# Tuning a minibinder against a Celerinatantimonas GAF domain-containing protein

Target sequence: MMDWNNWLNDGCQALGMQSGIVTVCCGRHLTVVHHADRCDLVVSGDSYDRSNTFCNQVMVERNCVTYNAPAGFREQFRLGNIEIATSIQAYIGFPLIVRDAVFGTLSFSSTERKSEGFSAHDLFLVEMMAGDYVHYNLSPDQADL

Starting minibinder: SSVKEIMALIKLPHGIISISKEGDEYEVVLSIDGSDEVYEVENLSEDEVVDLLERIEKDPNNAKEVVEEFKREREEEEQ

This is the structural model for those sequences.
Amino acid sequence: MMDWNNWLNDGCQALGMQSGIVTVCCGRHLTVVHHADRCDLVVSGDSYDRSNTFCNQVMVERNCVTYNAPAGFREQFRLGNIEIATSIQAYIGFPLIVRDAVFGTLSFSSTERKSEGFSAHDLFLVEMMAGDYVHYNLSPDQADL
Amino acid sequence: SSVKEIMALIKLPHGIISISKEGDEYEVVLSIDGSDEVYEVENLSEDEVVDLLERIEKDPNNAKEVVEEFKREREEEEQ
């Protein structure tokens, strides 16, 4: 039996990230079904509205999404008092897709910027991990009724 | 490239604005709380992003209408 929480921890180490989660979409909510969190910020079983998350952006884009908090962003775009929605400083996520439907996300996050950003290797790793998760947990044969 | 690079997520009273970079251009996506509907404007210059955000900041409770009007104005200028 695969230990998916330990698998996420290995991903955190390989990417240099603090936290990793797998979420599944149920209606308007994302439920954390597996987690690795060096800061104890998230546990499996937590559920939250998808509209306020980077994970929602992954699901909308149906593609890899990255964030690495840019220096000087507020000055560049002349932001007044508009509130930035998150304290997360780095994020990488990939959709969990089965038969052209998005079932959830695989993602990693940190409260610190990723120095040097995300490499092509980082992108491929997350994509490969998402594909593996889908294969073992969300395969068409297992999900098909 | 095929990766969506988010520049910021901005909180509004009734939703979130995502600003992303695609090559030398920007995209703005408005997501409404409790809805699957999204409102996006693509192929923006930096100055166009500044203009759109300024309009939204002046009327944050009506961001959907602001984004839709902005898109309509751009389409007319392209004629």

All structures and binding outcomes here are computed predictions, and none is an experimental measurement.

## 1. E5->D/I6->L/Y26->I/E57->Y

Binder E5 grazes target T66, I6 rests on target F54, V65 and Y67, Y26 hydrogen-bonds to target Q76, and E57 bonds to the backbone of target N81. The variant is predicted to bind far more weakly than the start. No reliable complex emerges, though losing both polar side chains at 26 and 57 may contribute.

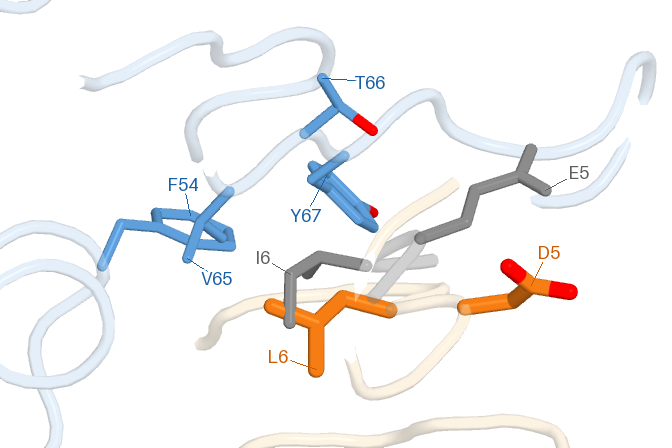
I6->L and E5->D near target F54, V65, T66 and Y67, with old side chains gray, new ones orange and target residues blue. These views use one predicted model apiece and draw its polar contacts as dashes; the text counts only contacts that most of the models share.

## 2. S2->N/M7->V/D33->N

Binder S2 hydrogen-bonds through its backbone to target N63, M7 lies against target P70 and F73, and D33 brushes target S51 and N52. The modelled interaction gets weaker. N2 keeps its bond, V7 meets target F77 instead, and N33 bonds to target N52. These contacts do not clearly explain the decline.

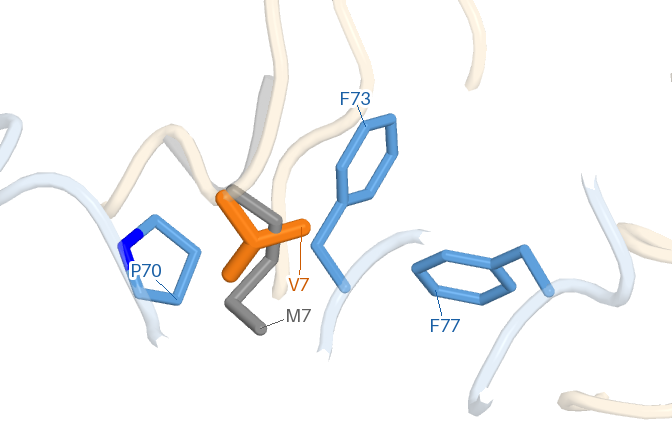
M7->V beside target P70, F73 and F77.

## 3. M7->Y/L9->Q/D36->Y

Besides M7, this variant changes binder L9, which sits against target F54 and Q57, and D36, which forms a salt bridge with target R28. It comes out far behind in the prediction. Y7 gains a hydrogen bond to target Q76, but Y36 gives up the salt bridge. Polar Q9 probably also suits the aromatic F54 less well than leucine.

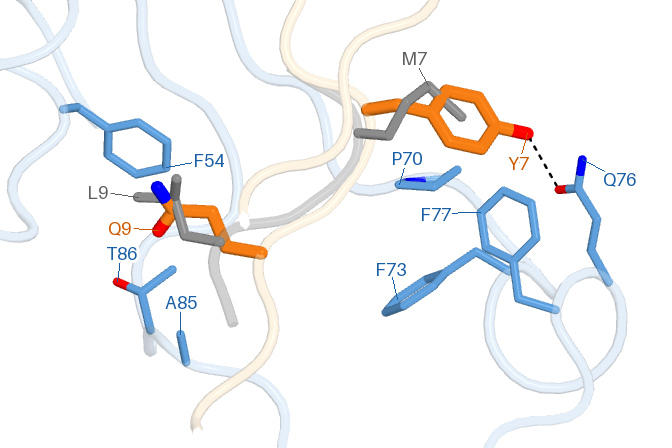
L9->Q and M7->Y with target F54, P70, F73, Q76, F77 and A85.

## 4. M7->V/A8->G/I16->S

Binder M7 and A8, in the first strand, both touch target F73, while I16 in the second touches target N52. Predicted binding tightens, making this the running best. V7 and G8 make only glancing contact, but binder L9, I10 and K11 now pack against target A85, F73 and E83, respectively. Smaller side chains may let the strand settle closer. V7 also appeared in variant 2, so it does not guarantee a gain.

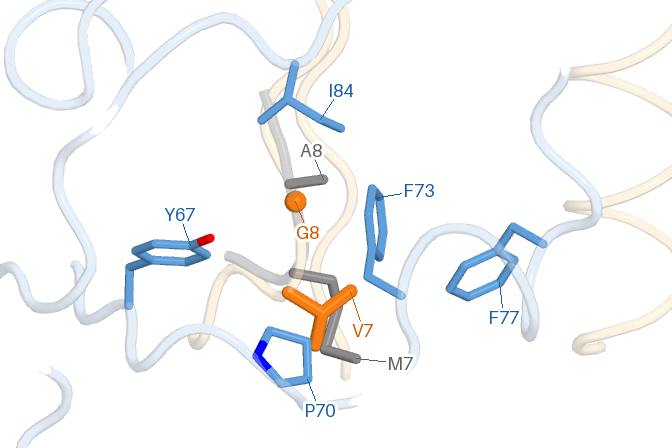
M7->V and A8->G near target Y67, P70, F73 and F77.

## 5. E5->K/V7->Y/Y26->Q/E57->Q

Binder E5 and V7 touch the target lightly, Y26 engages target Q76 and F77, and helix residue E57 hydrogen-bonds to the backbone of target G80, N81 and I82. The modelled interaction gets much weaker, with no dependable pose. One possible cost is E57's charge, since a carboxylate accepts backbone hydrogen bonds more strongly than an amide does.

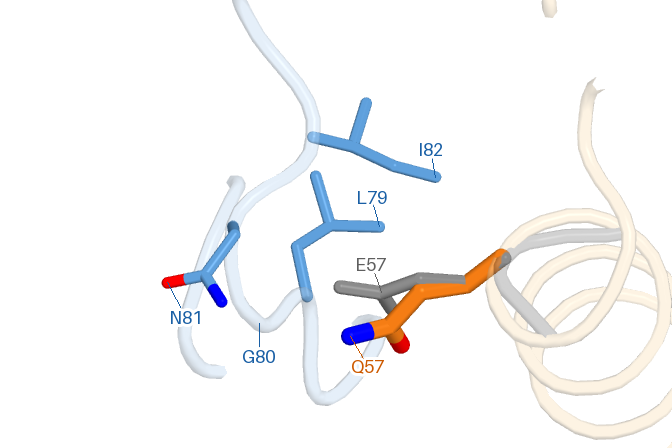
E57->Q, laid onto the earlier design's pose, by target G80, N81 and I82.

## 6. E5->Y/K11->H/E46->D

Binder E5 skims target T66, K11 lies along target E83 and A85, and E46 hydrogen-bonds to target Q76. Much weaker binding is predicted. The model cannot place this binder with confidence, leaving the cause open.

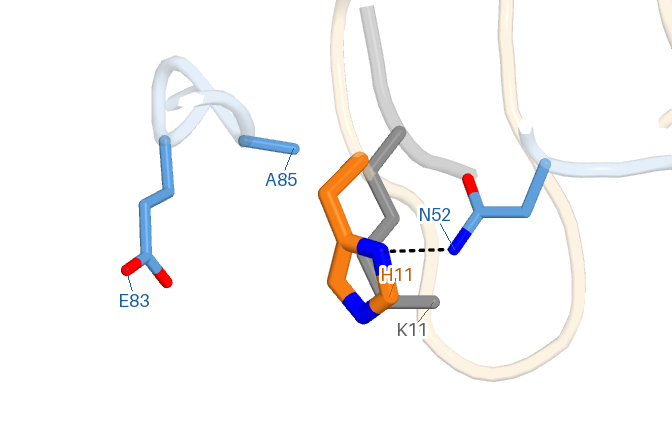
K11->H near target N52, E83 and A85.

## 7. V3->I/L9->P/S35->M/V38->I

Binder V3 touches target C64 and L123, L9 pairs its backbone with target A85, S35 bonds to target R28, and V38 touches target V60. The variant falls far behind in the prediction and has no trustworthy pose. Proline is the natural suspect, because it lacks a backbone NH and tends to disrupt strand pairing.

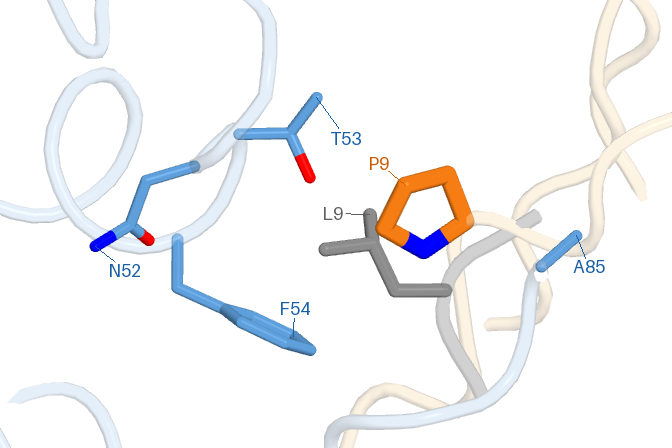
L9->P beside target T53, F54 and A85.

## 8. V3->I/L9->K/D36->E

Binder V3 again starts on target C64 and L123, L9 on target T53, F54 and A85, and D36 paired with target R28. The result is predicted to bind far more weakly. I3 keeps its partners, E36 switches its salt bridge to target R50, and K9 bonds to the backbone of target N52. Placing a charge beside F54 may cost more than that bond returns.

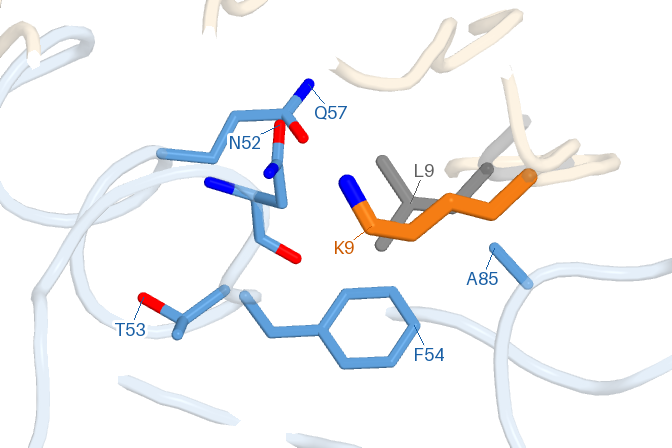
L9->K among target N52, T53, F54 and A85.

## 9. S2->G/S16->N/E57->R

Binder S2 bonds to target N63, S16 touches target N52, and E57 holds the target's G80–I82 loop. The modelled interaction weakens sharply, and no convincing complex forms. Arginine's side chain donates hydrogen bonds, so it probably cannot replace glutamate as an acceptor for that loop.

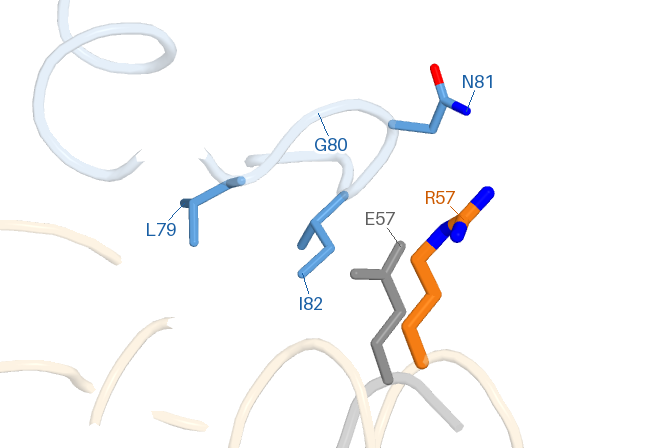
E57->R at target G80, N81 and I82.

## 10. V3->Q/K4->S/K11->W

Binder V3 covers target C64 and L123, K4 forms a salt bridge with target E61, and K11 runs alongside target E83. This combination comes out far behind in the prediction. Its pose is uncertain, but serine cannot keep the salt bridge, and glutamine plausibly fits the nonpolar patch poorly.

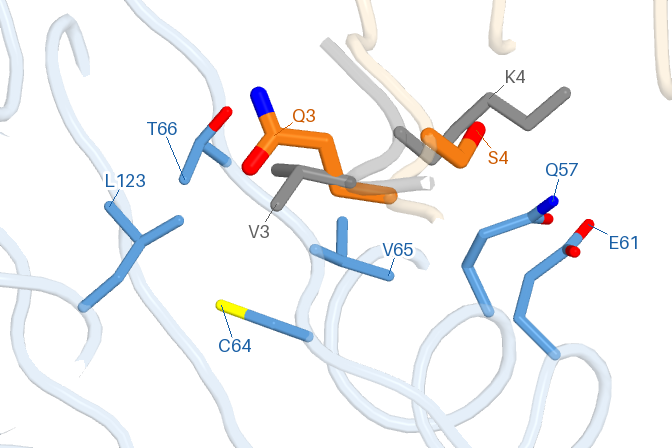
K4->S and V3->Q near target E61, C64 and L123.

## 11. I6->E/V7->N/Y26->T

Binder I6 nestles among target F54, Q57, V65 and Y67, V7 grazes the target's nearby aromatic rings, and Y26 meets target Q76 and F77. Predicted binding is far weaker, without a credible pose. Burying a glutamate in I6's largely hydrophobic pocket is a likely penalty.

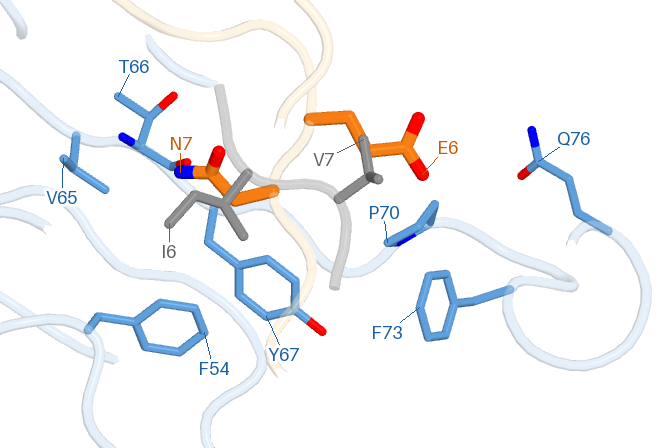
I6->E and V7->N, laid onto the earlier design's pose, near target F54, V65, Y67 and F73.

## 12. K4->R/G8->Q/I10->V/G34->K

Binder K4 pairs with target E61, G8 skims target Y67 and F73, I10 touches target F73, L79 and I82, and G34 brushes target R28. The modelled interaction gets much weaker. R4 preserves the salt bridge and Q8 reaches target F77, but V10 loses F73. More bulk at 8 and less at 10 may spoil the strand's fit.

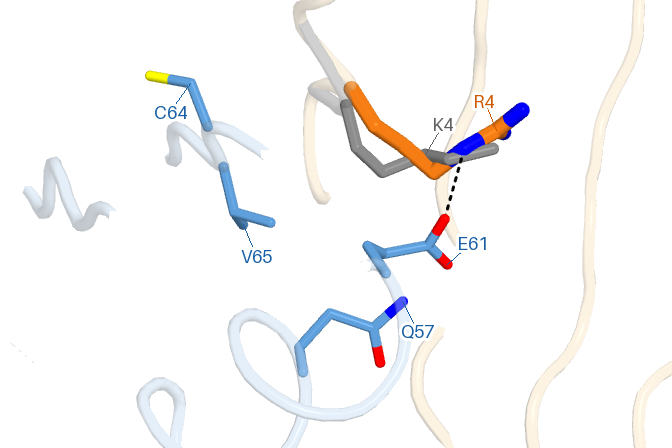
K4->R beside target Q57, E61, C64 and V65.

## 13. V7->F/L9->V/Y26->R/D33->E

Binder V7 lightly touches target F73 and F77, L9 pairs with target A85, Y26 bonds to target Q76, and D33 bonds to target S51. The prediction puts this variant far behind. F7 meets F77, but V9 loses the backbone pairing, R26 finds no lasting partner and E33 loses its hydrogen bond. Together, those losses could account for the drop.

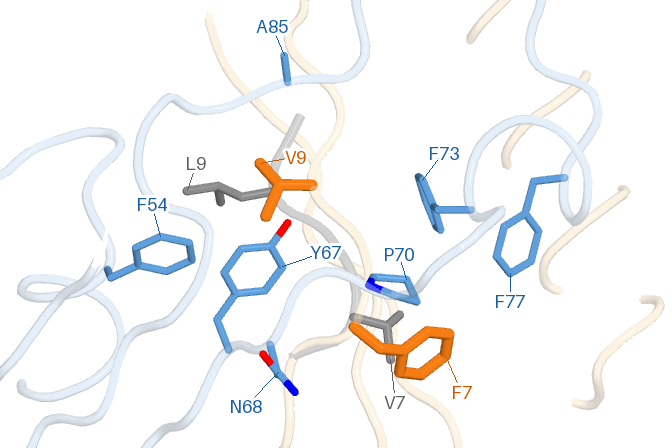
L9->V and V7->F with target F54, Y67, F77 and A85.

## 14. V3->A/L9->M/V29->L/D36->E

Binder V3 sits on target C64 and L123, L9 on target T53, F54 and A85, V29 just reaches target V60, and D36 pairs with target R28. The variant is predicted to bind more tightly and becomes the running best. A3 keeps its partners, M9 extends to target N52, and L29 rests against V60. Better nonpolar packing may outweigh the salt bridge that E36 gives up.

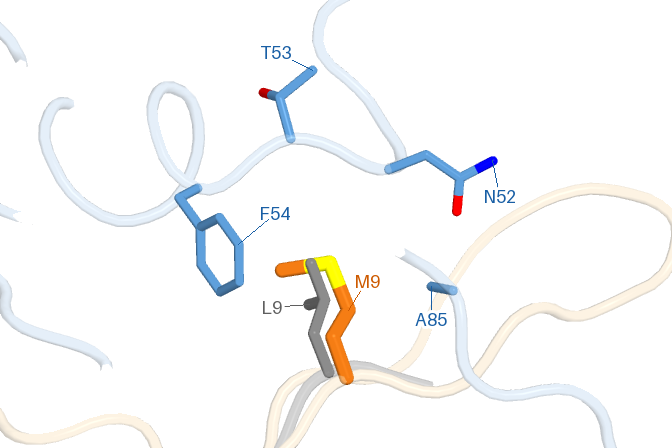
L9->M against target N52, T53, F54 and A85.

## 15. E5->Q/G8->Y/S16->H/E57->D

Binder E5 grazes target T66, G8 grazes target F73, S16 bonds to target N52, and E57 contacts target G80 and I82. The modelled interaction gets far weaker. D57 bonds extensively to the target loop and Y8 meets target F73 and F77, yet binder V7 and M9 lose packing. The large ring at 8 may displace its neighbors.

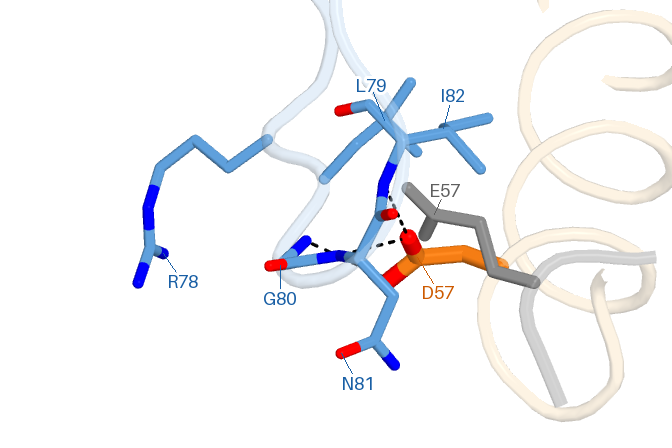
E57->D along target L79, G80, N81 and I82.

## 16. S2->N/I17->L/E40->K/N61->E

Binder S2 brushes target N63 and C64, while binder I17 and N61 make no lasting contact. Binder E40, in the fourth strand, sits near the similarly charged target E61. This variant comes out ahead in the prediction and is the new running best. N2 makes a backbone hydrogen bond to N63, and K40 forms a salt bridge with target E61. Turning repulsion into attraction is the likeliest explanation, although it is not tested alone.

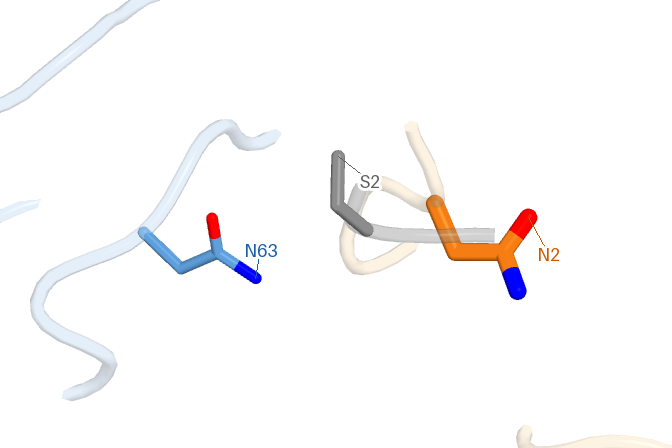
S2->N beside target N63.

## 17. G34->A/V38->G/K40->Q/E46->M

Binder G34 bonds through its backbone to target R28 and D49, V38 touches target V60, K40 pairs with target E61, and E46 touches target Q76. Weaker binding is predicted. M46 adds contact with target F77, which apparently cannot make up for the lost backbone bonds, V38 packing and salt bridge.

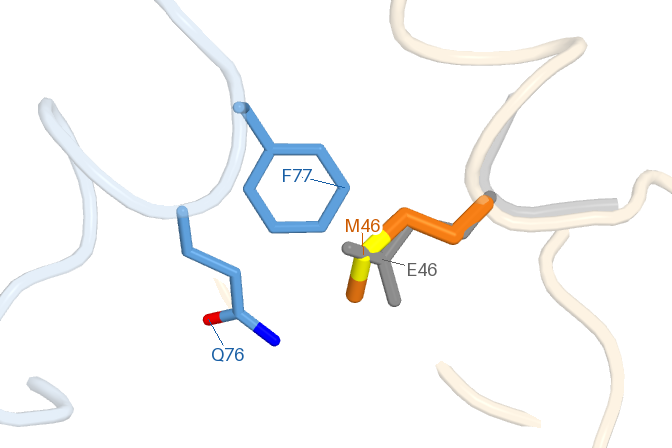
E46->M by target Q76 and F77.

## 18. K21->I/D33->N/E77->A

Binder K21 and E77 have no steady target partners, while D33 bonds to target S51 and N52 near the negative target D49. Predicted binding is essentially unchanged, and variant 16 remains the running best. N33 keeps the hydrogen bonds without the charge, suggesting that the repulsion matters little.

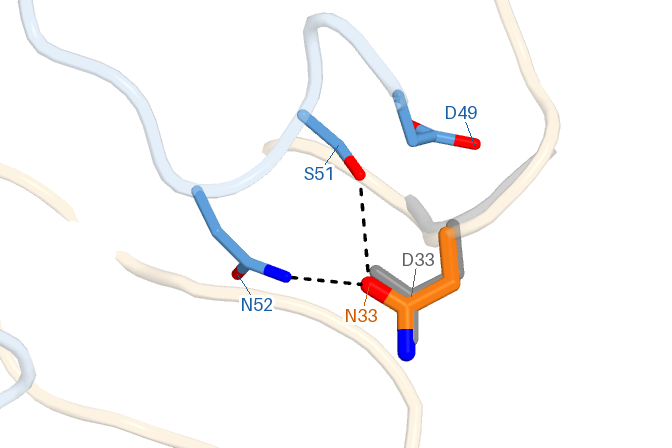
D33->N near target D49, S51 and N52.

## 19. S18->M/L29->N/I32->Y/D33->K

Binder S18 bonds to target Q57, L29 touches target V60, I32 skims target S51, and D33 bonds to target S51 and N52. The variant is predicted to bind much more weakly. M18 trades its hydrogen bond for packing on target F54 and Q57, N29 leaves V60, and Y32 and K33 make only light contact. The lost hydrogen bonds and V60 packing probably contribute.

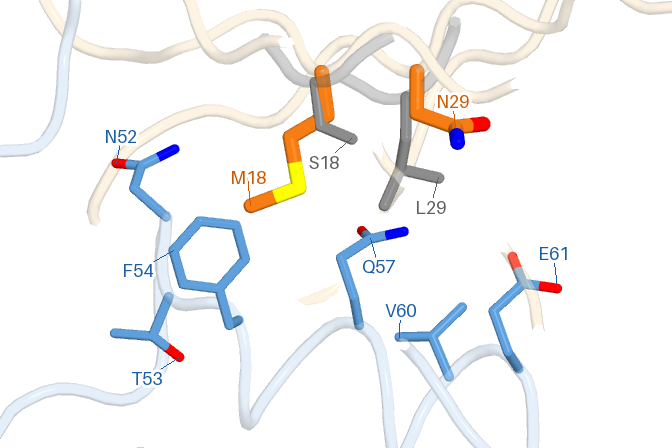
S18->M and L29->N near target F54, Q57 and V60.

## What this target wants

The best design is variant 16, which carries the substitutions from variants 4 and 14 as well. It has a confidently modelled interface and is predicted to bind far more tightly than the start.

Final sequence: SNAKEIVGMIKLPHGSLSISKEGDEYEVLLSIDGSEEVYKVENLSEDEVVDLLERIEKDPENAKEVVEEFKREREEEEQ

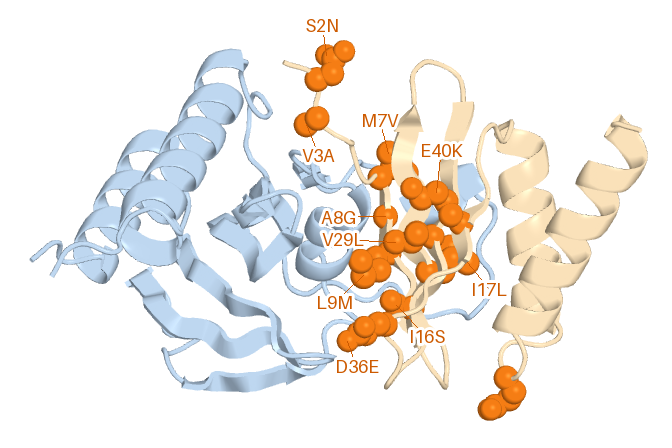
The final complex, with the target pale blue, the binder pale orange and side chains that differ from the start as orange spheres.

Because substitutions always come in groups, the preferences at single positions are inferences. The predictions favor a binder whose backbone pairs with the target at two places: K4 and I6 with target C64 and T66, and M9 and K11 with target A85 and E83. They favor nonpolar side chains at binder 6 and 9 against target F54, at 10 against target F73 and I82, and at 29 and 38 against target V60. Small residues suit binder 7, 8 and 16.

Around that core, the predictions favor lysines at binder 4 and 40 facing target E61, tyrosine at 26 for target Q76 and F77, and glutamate at 57 for the target's G80–I82 loop. Small hydrogen-bonding side chains fit at binder 18, facing target Q57, and at 33, facing target S51 and N52.

Variants fare poorly in the predictions when they put charge at binder 6 or 9, proline at 9 or bulk at 8, or when they replace Y26 or E57.